# Side-chain replacements in a minibinder against a thioesterase domain-containing protein

The starting design was a helical minibinder of 83 residues, which the calculation could not place reliably on its target, a thioesterase domain-containing protein. All structures and binding effects here were computed rather than measured, and may be mistaken.

Target sequence: MQIRTHLSIQRKWVGQALEVETDHFARASLVTTDAMVVDERGLVHGGFSFGLADYAAMLAVNHPNVVLTSVRVNFVHPVKVGDILLALARVVEKKENKRKVQVEIRVADHAVLEGEFYCVILEKHVFDIVGSSEN

Starting binder sequence: GLEEMVKEAKEKLDDYGRYIKKNILKKNPKAYERIDNAFLTAMALLSTAQDEEPEEAKKYLKRALAIIKEVEASIAEAEAAMQ

Predicted starting complex, target first:
């Protein structure tokens, strides 16, 4: 499937797309590394789980002008360095230009994050809408 | 070398991915979901190995190969359960 959004993200820090079906679902992964830990015990910062979840949600919609508006997320299990995060994002509601995307991230056979991602498909780039440029 | 081993592992995983979609998905969707998760984990590790220095790449490759063996065993188990 061709990816149409988030083309400039850094795979090492955000994640990699594994499977994308436009406006339906996406799968993405992130391998956690020493650069992501918050302490010497190897606890991974929750922001990386969230970043992967958001990326997967945006991939599931797969529109160049998709933007995230709000999120409800539970961090249900800690992540340790070396864990392989697998995200599954599914579009579960569509209303005009709005989308609700369910995301689950798993490590092996247990969940580490569950959430709902609300986004909107804009007619043009968000900076062209919220910016006050004379262009 | 290491790059060849990663390439061969990816090809093997691609074959398993096509196989489970064709032969397991419709008949045993719960088994498919578990096997597919393991498949995706191994693919993620192999892709990461390509981006890392040789010492780290070897670690990711080793983990991926172990998971590939688990995928093979899980396929056999799932097919036995469908008979």
């Amino acid at each position: 499937m061709q990816i149409r959004t988030h083309l400039s993200i850094q795979r090492k820090w955000v994640g990699q797309a594994l499977e994308v079906e436009t406006d339906h679902f996406a799968r993405a992964s992130l391998v956690t590394t020493d650069a992501m830990v918050v302490d010497e015990r190897g606890l991974v910062h929750g922001g990386f789980s969230f970043g992967l979840a958001d990326y997967a949600a945006m991939l599931a919609v797969n529109h160049p002008n998709v933007v995230l508006t709000s999120v409800r997320v539970n961090f249900v299990h800690p992540v340790k360095v070396g864990d392989i995060l697998l995200a599954l994002a599914r579009v579960v509601e569509k209303k005009e230009n709005k989308r609700k995307v369910q995301v689950e991230i798993r490590v092996a056979d247990h969940a580490v994050l569950e959430g709902e991602f609300y986004c909107v498909i804009l007619e043009k780039h968000v900076f062209d809408i919220v910016g006050s440029s004379e262009n | 070398g290491l790059e060849e081993m990663v390439k061969e592992a990816k090809e093997k995983l691609d074959d398993y991915g096509r196989y489970i979609k064709k032969n397991i998905l419709k008949k045993n969707p719960k088994a498919y979901e578990r096997i597919d998760n393991a498949f995706l984990t191994a693919m993620a590790l192999l892709s990461t190995a390509q981006d890392e220095e040789p010492e780290e790449a070897k670690k990711y490759l080793k983990r991926a190969l172990a998971i590939i063996k688990e995928v093979e065993a899980s396929i056999a188990e799932a097919e036995a359960a469908m008979q």

Each design was made from the best one so far, called the parent, and compared with it. Replacements were always in the binder, and target residues are identified as such.

1. Glutamine in place of Asp36 and tryptophan in place of Asn37, both in helix 2, were predicted to be deleterious. Neither this design nor its parent had a dependable placement, so contacts could not explain the difference.

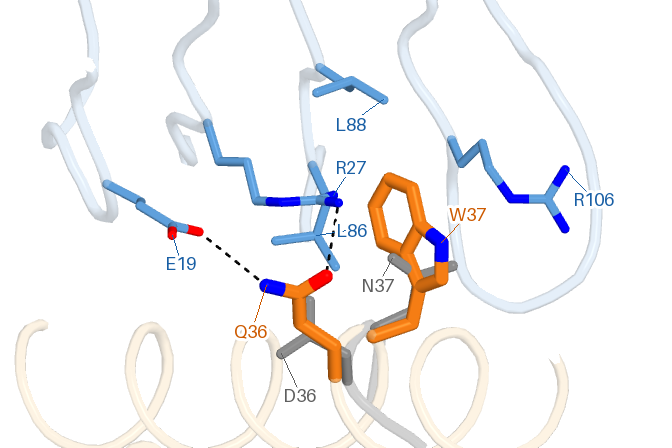
Gln36 and Trp37 near target Glu19, Arg27 and Arg106, with old side chains in gray, new ones in orange and target residues in blue. Each close-up shows one of several predicted models, with close polar atoms joined by dashes; only those that persist from model to model count as bonds in the text.

2. Arginine in place of Phe39 and lysine in place of Ser47 were expected to enhance affinity, and this design became the parent. Helix 2 now settled against the target's strands, where Lys47 hydrogen-bonded to the backbone of target Ala17 and lay against target Leu18. Lysine plausibly suited this spot by combining a long nonpolar stem with a hydrogen-bonding tip. Arg39 made no lasting contact, but neither replacement was tested alone.

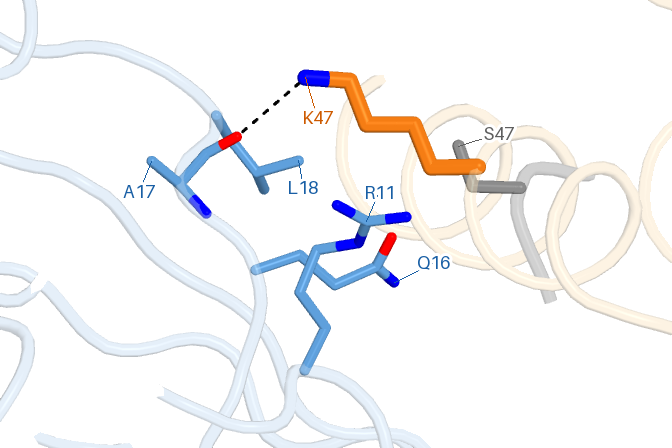
Lysine in place of Ser47, beside target Gln16, Ala17 and Leu18.

3. Leucine in place of Arg63, in helix 3, was computed to be strongly unfavorable. Arg63 had donated a hydrogen bond to the backbone of Gly82 in a target loop. A leucine side chain cannot do so, which may explain why the binder lost its defined position.

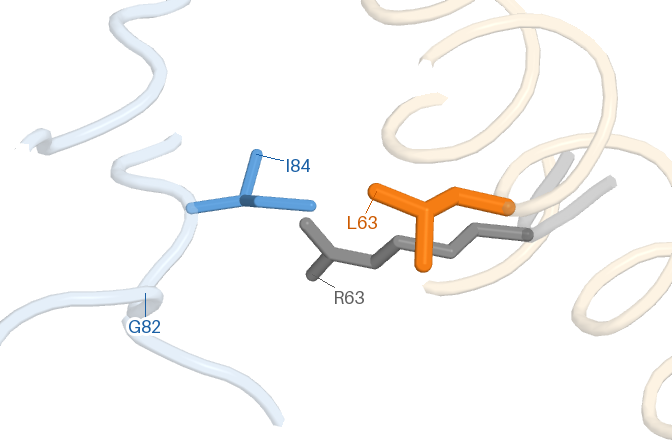
Leucine in place of Arg63, near target Gly82 and Ile84.

4. The calculation heavily disfavored arginine in place of Met43 together with proline in place of Leu45. Met43 had grazed target Leu18 and Leu45 had rested on target Ile84, whereas the new design could not be placed reliably. Proline may have distorted helix 2, although the added charge could also have contributed.

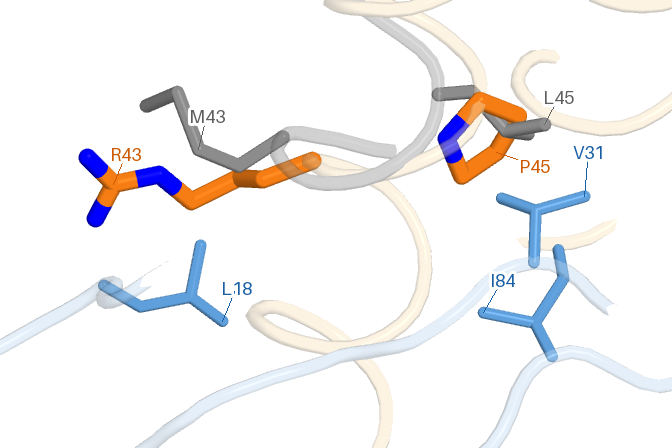
Arg43 and Pro45, with target Leu18, Val31 and Ile84.

5. Methionine in place of Leu45 and aspartate in place of Lys47 were expected to reduce affinity greatly. No dependable binding arrangement remained. Aspartate cannot donate the hydrogen bond that lysine had made to target Ala17, a plausible cause, though methionine may also have fitted less well against target Ile84.

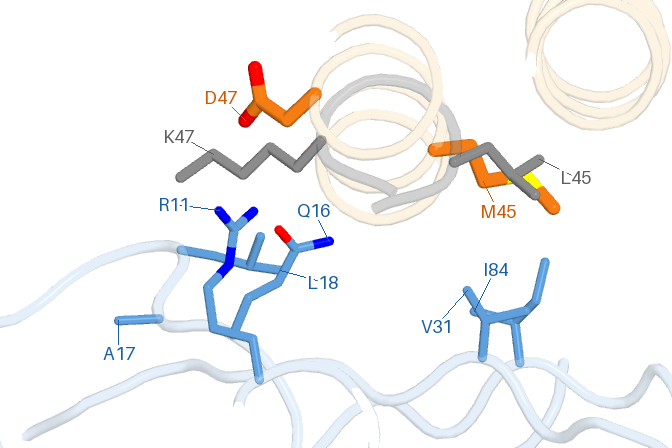
Met45 and Asp47, with target Ala17, Leu18, Val31 and Ile84.

6. Aspartate in place of Thr41, in helix 2, was predicted to be beneficial and was carried forward. Both side chains lay against target Ile84, so the local contact did not explain the gain. Elsewhere, Leu45 reached target Val31, while Asp51 and the Lys47 backbone gained hydrogen bonds to target Gln16. These may have outweighed the loss of Asp36's salt bridge to target Arg27, Leu40's contact with target Leu18 and the Ala44 backbone's bond to target Gln16.

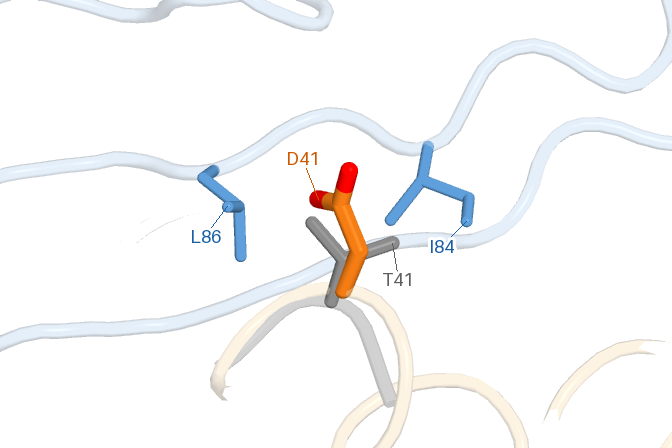
Aspartate in place of Thr41, beside target Ile84 and Leu86.

7. With tyrosine in place of Leu40 and phenylalanine in place of Leu45, the design was computed to be highly unfavorable. Leu40 had fitted against target Arg27 and Leu86, and Leu45 against target Val31 and Ile84. The binder no longer had a clear placement, suggesting that one or both rings were too bulky to lie between helix and strands.

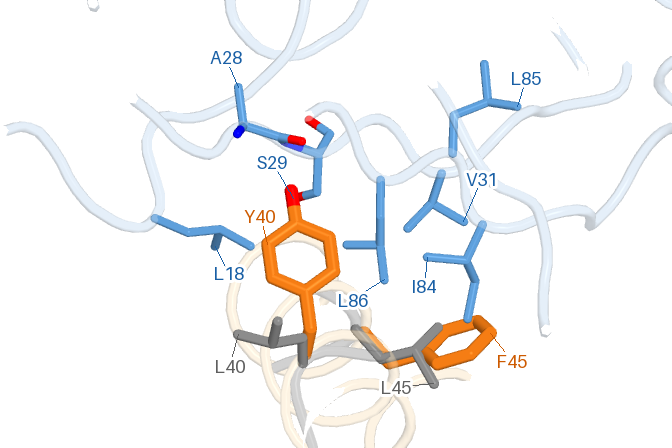
Tyr40 and Phe45 overlaid on the parent's pose, near target Leu18, Val31, Ile84 and Leu86.

8. Threonine in place of Lys47 and glutamine in place of Asp51, both in helix 2, were disfavored by the calculation. Thr47 touched target Gln16 and Leu18 but lacked the hydrogen bond to target Ala17. Gln51 made only a hydrogen bond to target Arg11, where Asp51 had formed a salt bridge, and neither position still bonded to target Gln16. Either replacement could have been responsible.

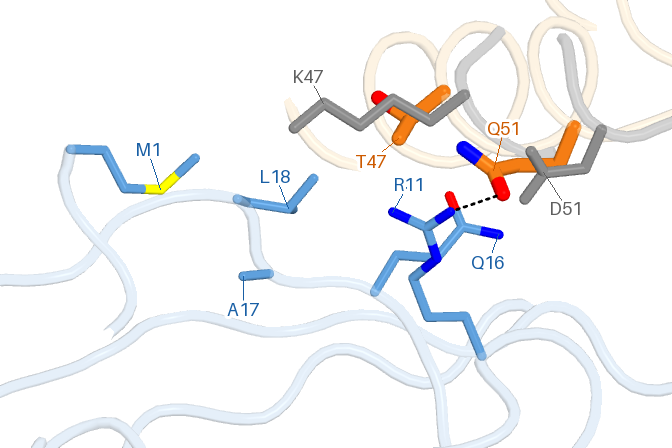
Thr47 and Gln51, with target Arg11, Gln16, Ala17 and Leu18.

9. Tyrosine in place of Asp51 was expected to reduce affinity. It lay along target Arg11 and hydrogen-bonded to it, while Thr48 gained a bond to target Gln16 and Tyr60 met target Val31. These additions apparently did not make up for the lost salt bridge and the bonds that Asp51 and Lys47 had made to target Gln16.

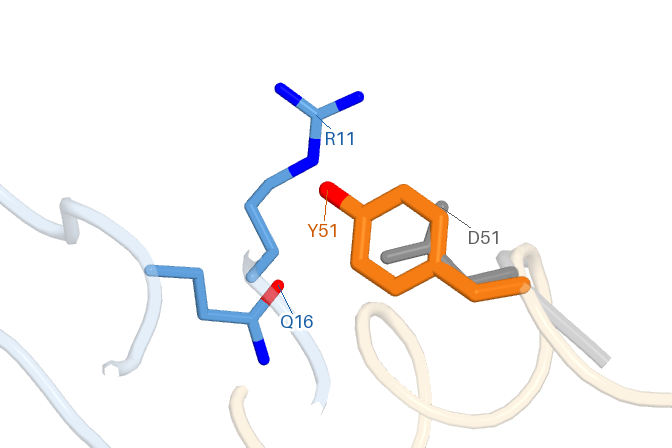
Tyrosine in place of Asp51, beside target Arg11 and Gln16.

10. Aspartate in place of Leu45, combined with serine in place of Lys47, was predicted to be severely deleterious. The binder's position became uncertain. A charge would be costly to bury against the nonpolar target Val31 and Ile84, and serine was probably too short to reach target Ala17.

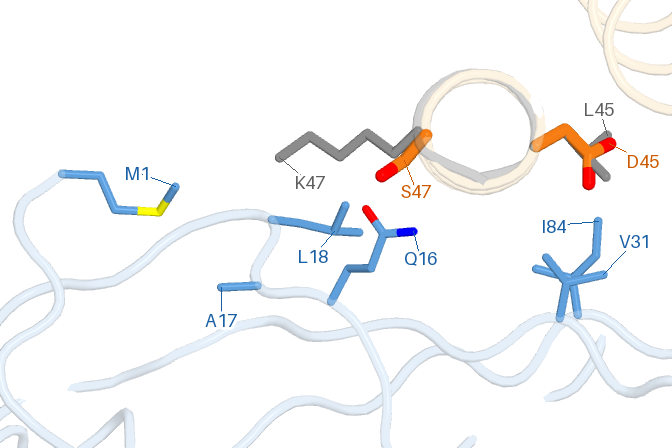
Asp45 and Ser47 superimposed on the parent's pose, with target Ala17, Leu18, Val31 and Ile84.

11. The calculation strongly disfavored lysine in place of Leu40 with valine in place of Asp51, and found no reliable placement. In the parent's arrangement, lysine would bring a positive charge near target Arg27, while valine would remove the negative partner of target Arg11. Both may have mattered.

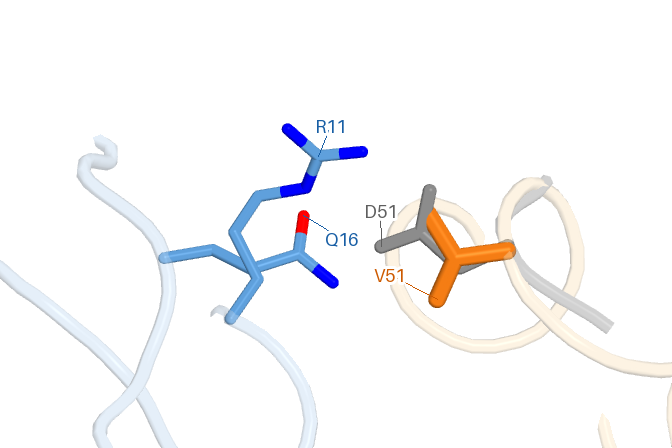
Valine in place of Asp51, laid onto the parent's pose beside target Arg11 and Gln16.

12. Aspartate in place of Asn37 and serine in place of Asp41 were predicted to be neutral, so the parent was kept. Asn37 had only brushed the target, whereas Asp37 formed a salt bridge with target Arg106. Ser41 stayed against target Ile84. Gains and losses may have cancelled, since Leu40 met target Leu18 and Thr48 bonded to target Gln16, while Lys47 and Asp51 lost their bonds to that glutamine.

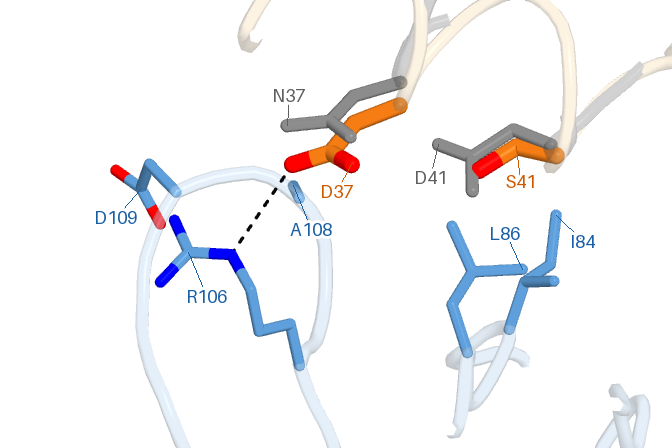
Asp37 and Ser41, near target Ile84, Leu86 and Arg106.

13. Alanine in place of Leu40 and phenylalanine in place of Tyr60, in helix 3, were expected to reduce affinity sharply. Ala40 still touched target Leu86 but no longer reached target Arg27, which now paired with Asp36 and lay near the like charge of Arg39. Phe60 rested on target Val31, which tyrosine had only skimmed, and hydrogen bonds to target Gln16 were lost. Poorer packing at position 40 was a plausible cause, though not an isolated one.

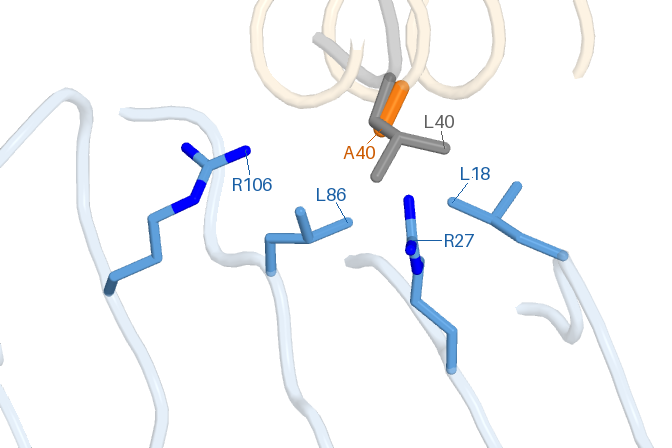
Alanine in place of Leu40, with target Leu18, Arg27 and Leu86.

14. Tyrosine in place of Asp41 and asparagine in place of Lys47 were computed to be very unfavorable. Tyr41 spread across target Ile84, Leu86 and Ala108, while Asn47 bonded to target Arg11 and Gln16 but not Ala17. The binder shifted, drawing Leu45 away from target Val31. The new contacts seemingly came at the expense of the overall fit.

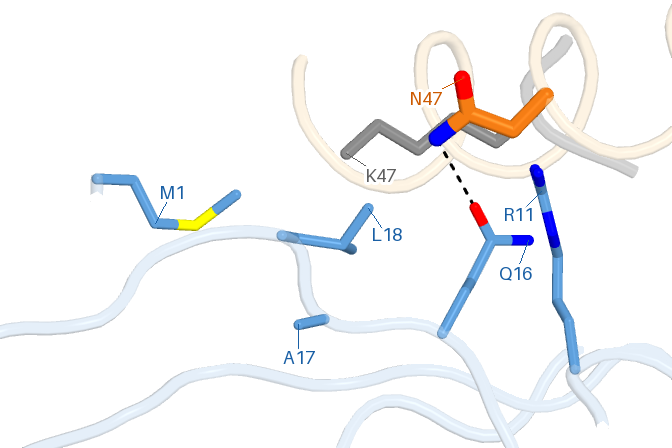
Asparagine in place of Lys47, near target Arg11, Gln16, Ala17 and Leu18.

15. Methionine in place of Lys10 and alanine in place of Asp41 were expected to leave affinity about unchanged, and were not retained. Position 10, in helix 1, made no persistent contact with either side chain. Ala41 still met target Ile84, suggesting that a charge was unnecessary there. Lys47's bond to target Ala17 and Asp51's to target Gln16 disappeared, perhaps offset by new contacts from Leu40 and Thr48.

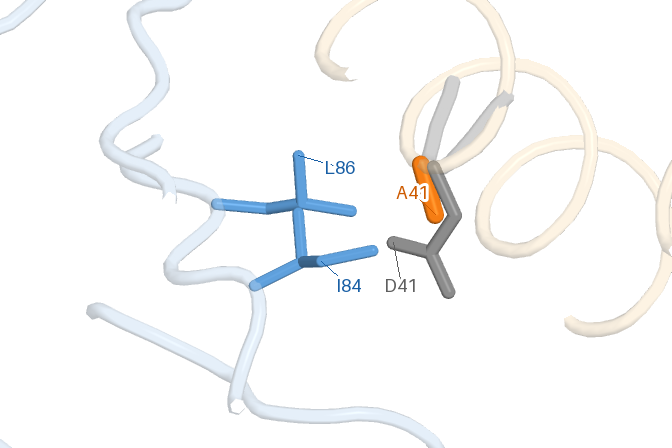
Alanine in place of Asp41, beside target Ile84 and Leu86.

16. Asparagine in place of Asp51 was predicted to be deleterious. It kept the hydrogen bond to target Gln16 but lost the salt bridge to target Arg11. Because the two side chains are nearly the same size, this comparison pointed to the negative charge as the useful feature.

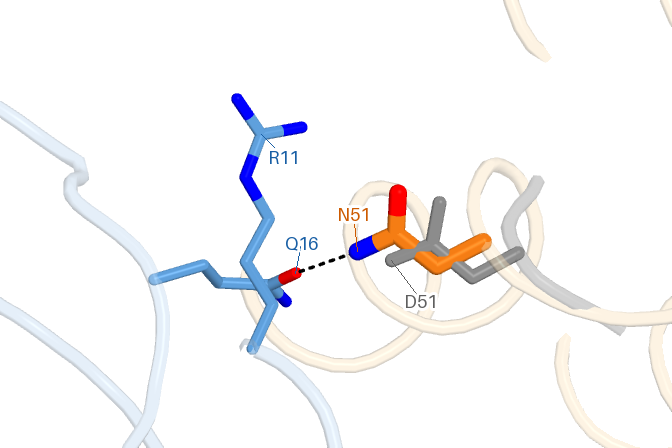
Asparagine in place of Asp51, with target Arg11 and Gln16.

17. Asparagine in place of Arg63 was strongly disfavored by the calculation. As with leucine, the binder had no settled position. Asparagine can donate hydrogen bonds, so polarity alone seemed insufficient, and engaging the backbone of target Gly82 probably required arginine's reach or charge.

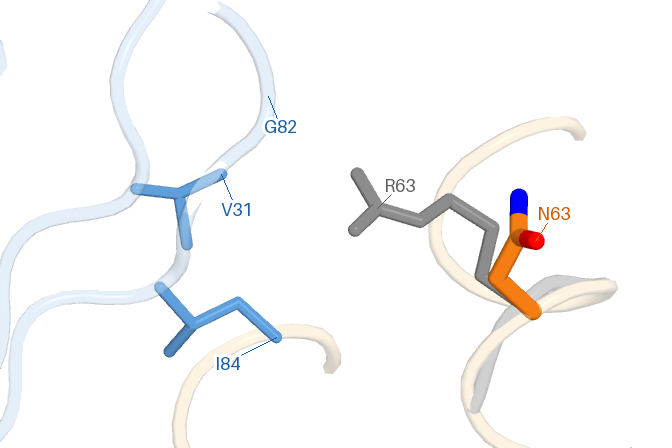
Asparagine in place of Arg63, overlaid on the parent's pose near target Val31, Gly82 and Ile84.

18. Serine in place of Asp41 and glycine in place of Ala44 were computed to be favorable, giving a new parent. Ser41 remained against target Ile84, and the light contacts of position 44 moved from target Ser29, Val31 and Ile84 to target Gln16, Leu18 and Ser29. Leu40 and Met43 now pressed on target Leu18, and Asn37 on target Leu86, although the Lys47 backbone lost its bond to target Gln16. Glycine may have let helix 2 sit closer, but it was not tested alone.

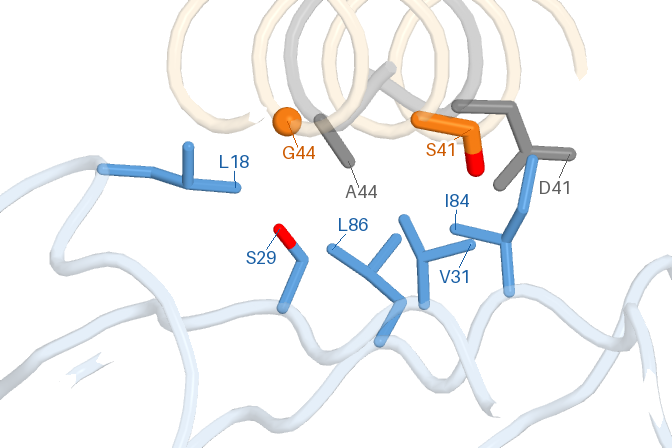
Ser41 and Gly44, with target Leu18, Ser29, Val31 and Ile84.

19. Glutamine in place of Lys47 was predicted to be neutral, and lysine stayed. Gln47 preserved the hydrogen bond to the backbone of target Ala17 and traded contact with target Leu18 for a hydrogen bond to target Gln16. Length and a donor group therefore seemed more important here than positive charge.

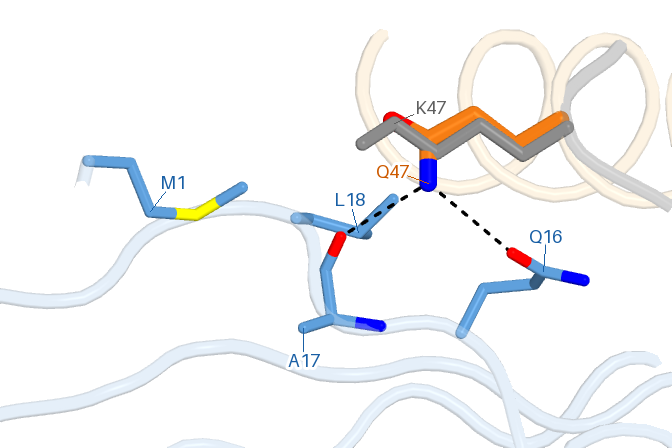
Glutamine in place of Lys47, beside target Gln16, Ala17 and Leu18.

Design 18 was the best overall, carrying arginine in place of Phe39, serine in place of Thr41, glycine in place of Ala44 and lysine in place of Ser47. It was computed to be far more favorable than the start, and its interface was modelled with confidence.

Final binder sequence: GLEEMVKEAKEKLDDYGRYIKKNILKKNPKAYERIDNARLSAMGLLKTAQDEEPEEAKKYLKRALAIIKEVEASIAEAEAAMQ

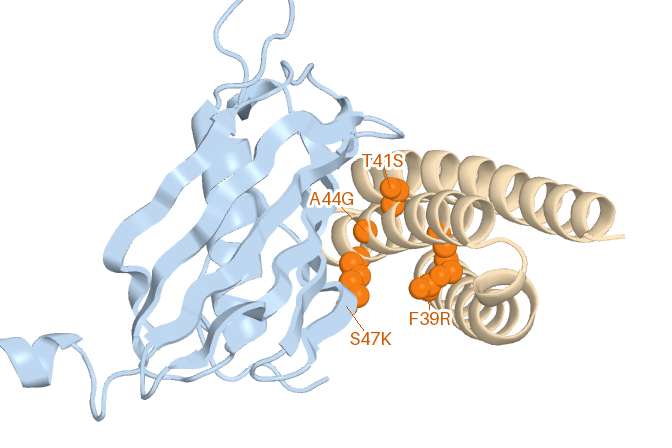
The final complex, with the target in pale blue, the binder in pale orange and side chains that differ from the start as orange spheres.

Against this target, the predictions favored a binder that laid helix 2 across the strands, supported by helix 3. Leucine suited both nonpolar sites, with position 40 against target Leu18, Arg27 and Leu86, and position 45 against target Val31 and Ile84. Asn37, Met43 and Tyr60 added packing around them, and small residues were preferred at positions 41 and 44. The favored polar groups were a long hydrogen-bond donor, lysine or glutamine, at 47 for the backbone of target Ala17, aspartate at 51 for target Arg11, and arginine at 63 for the backbone of target Gly82.

The clearest things to avoid, according to the predictions, were removing the charge at 51 and putting a shorter, uncharged residue at 63. Paired replacements argued less directly against short side chains at 47, a large ring at 41, and exchanging either leucine, particularly for a charged or aromatic residue or a helix-breaking proline.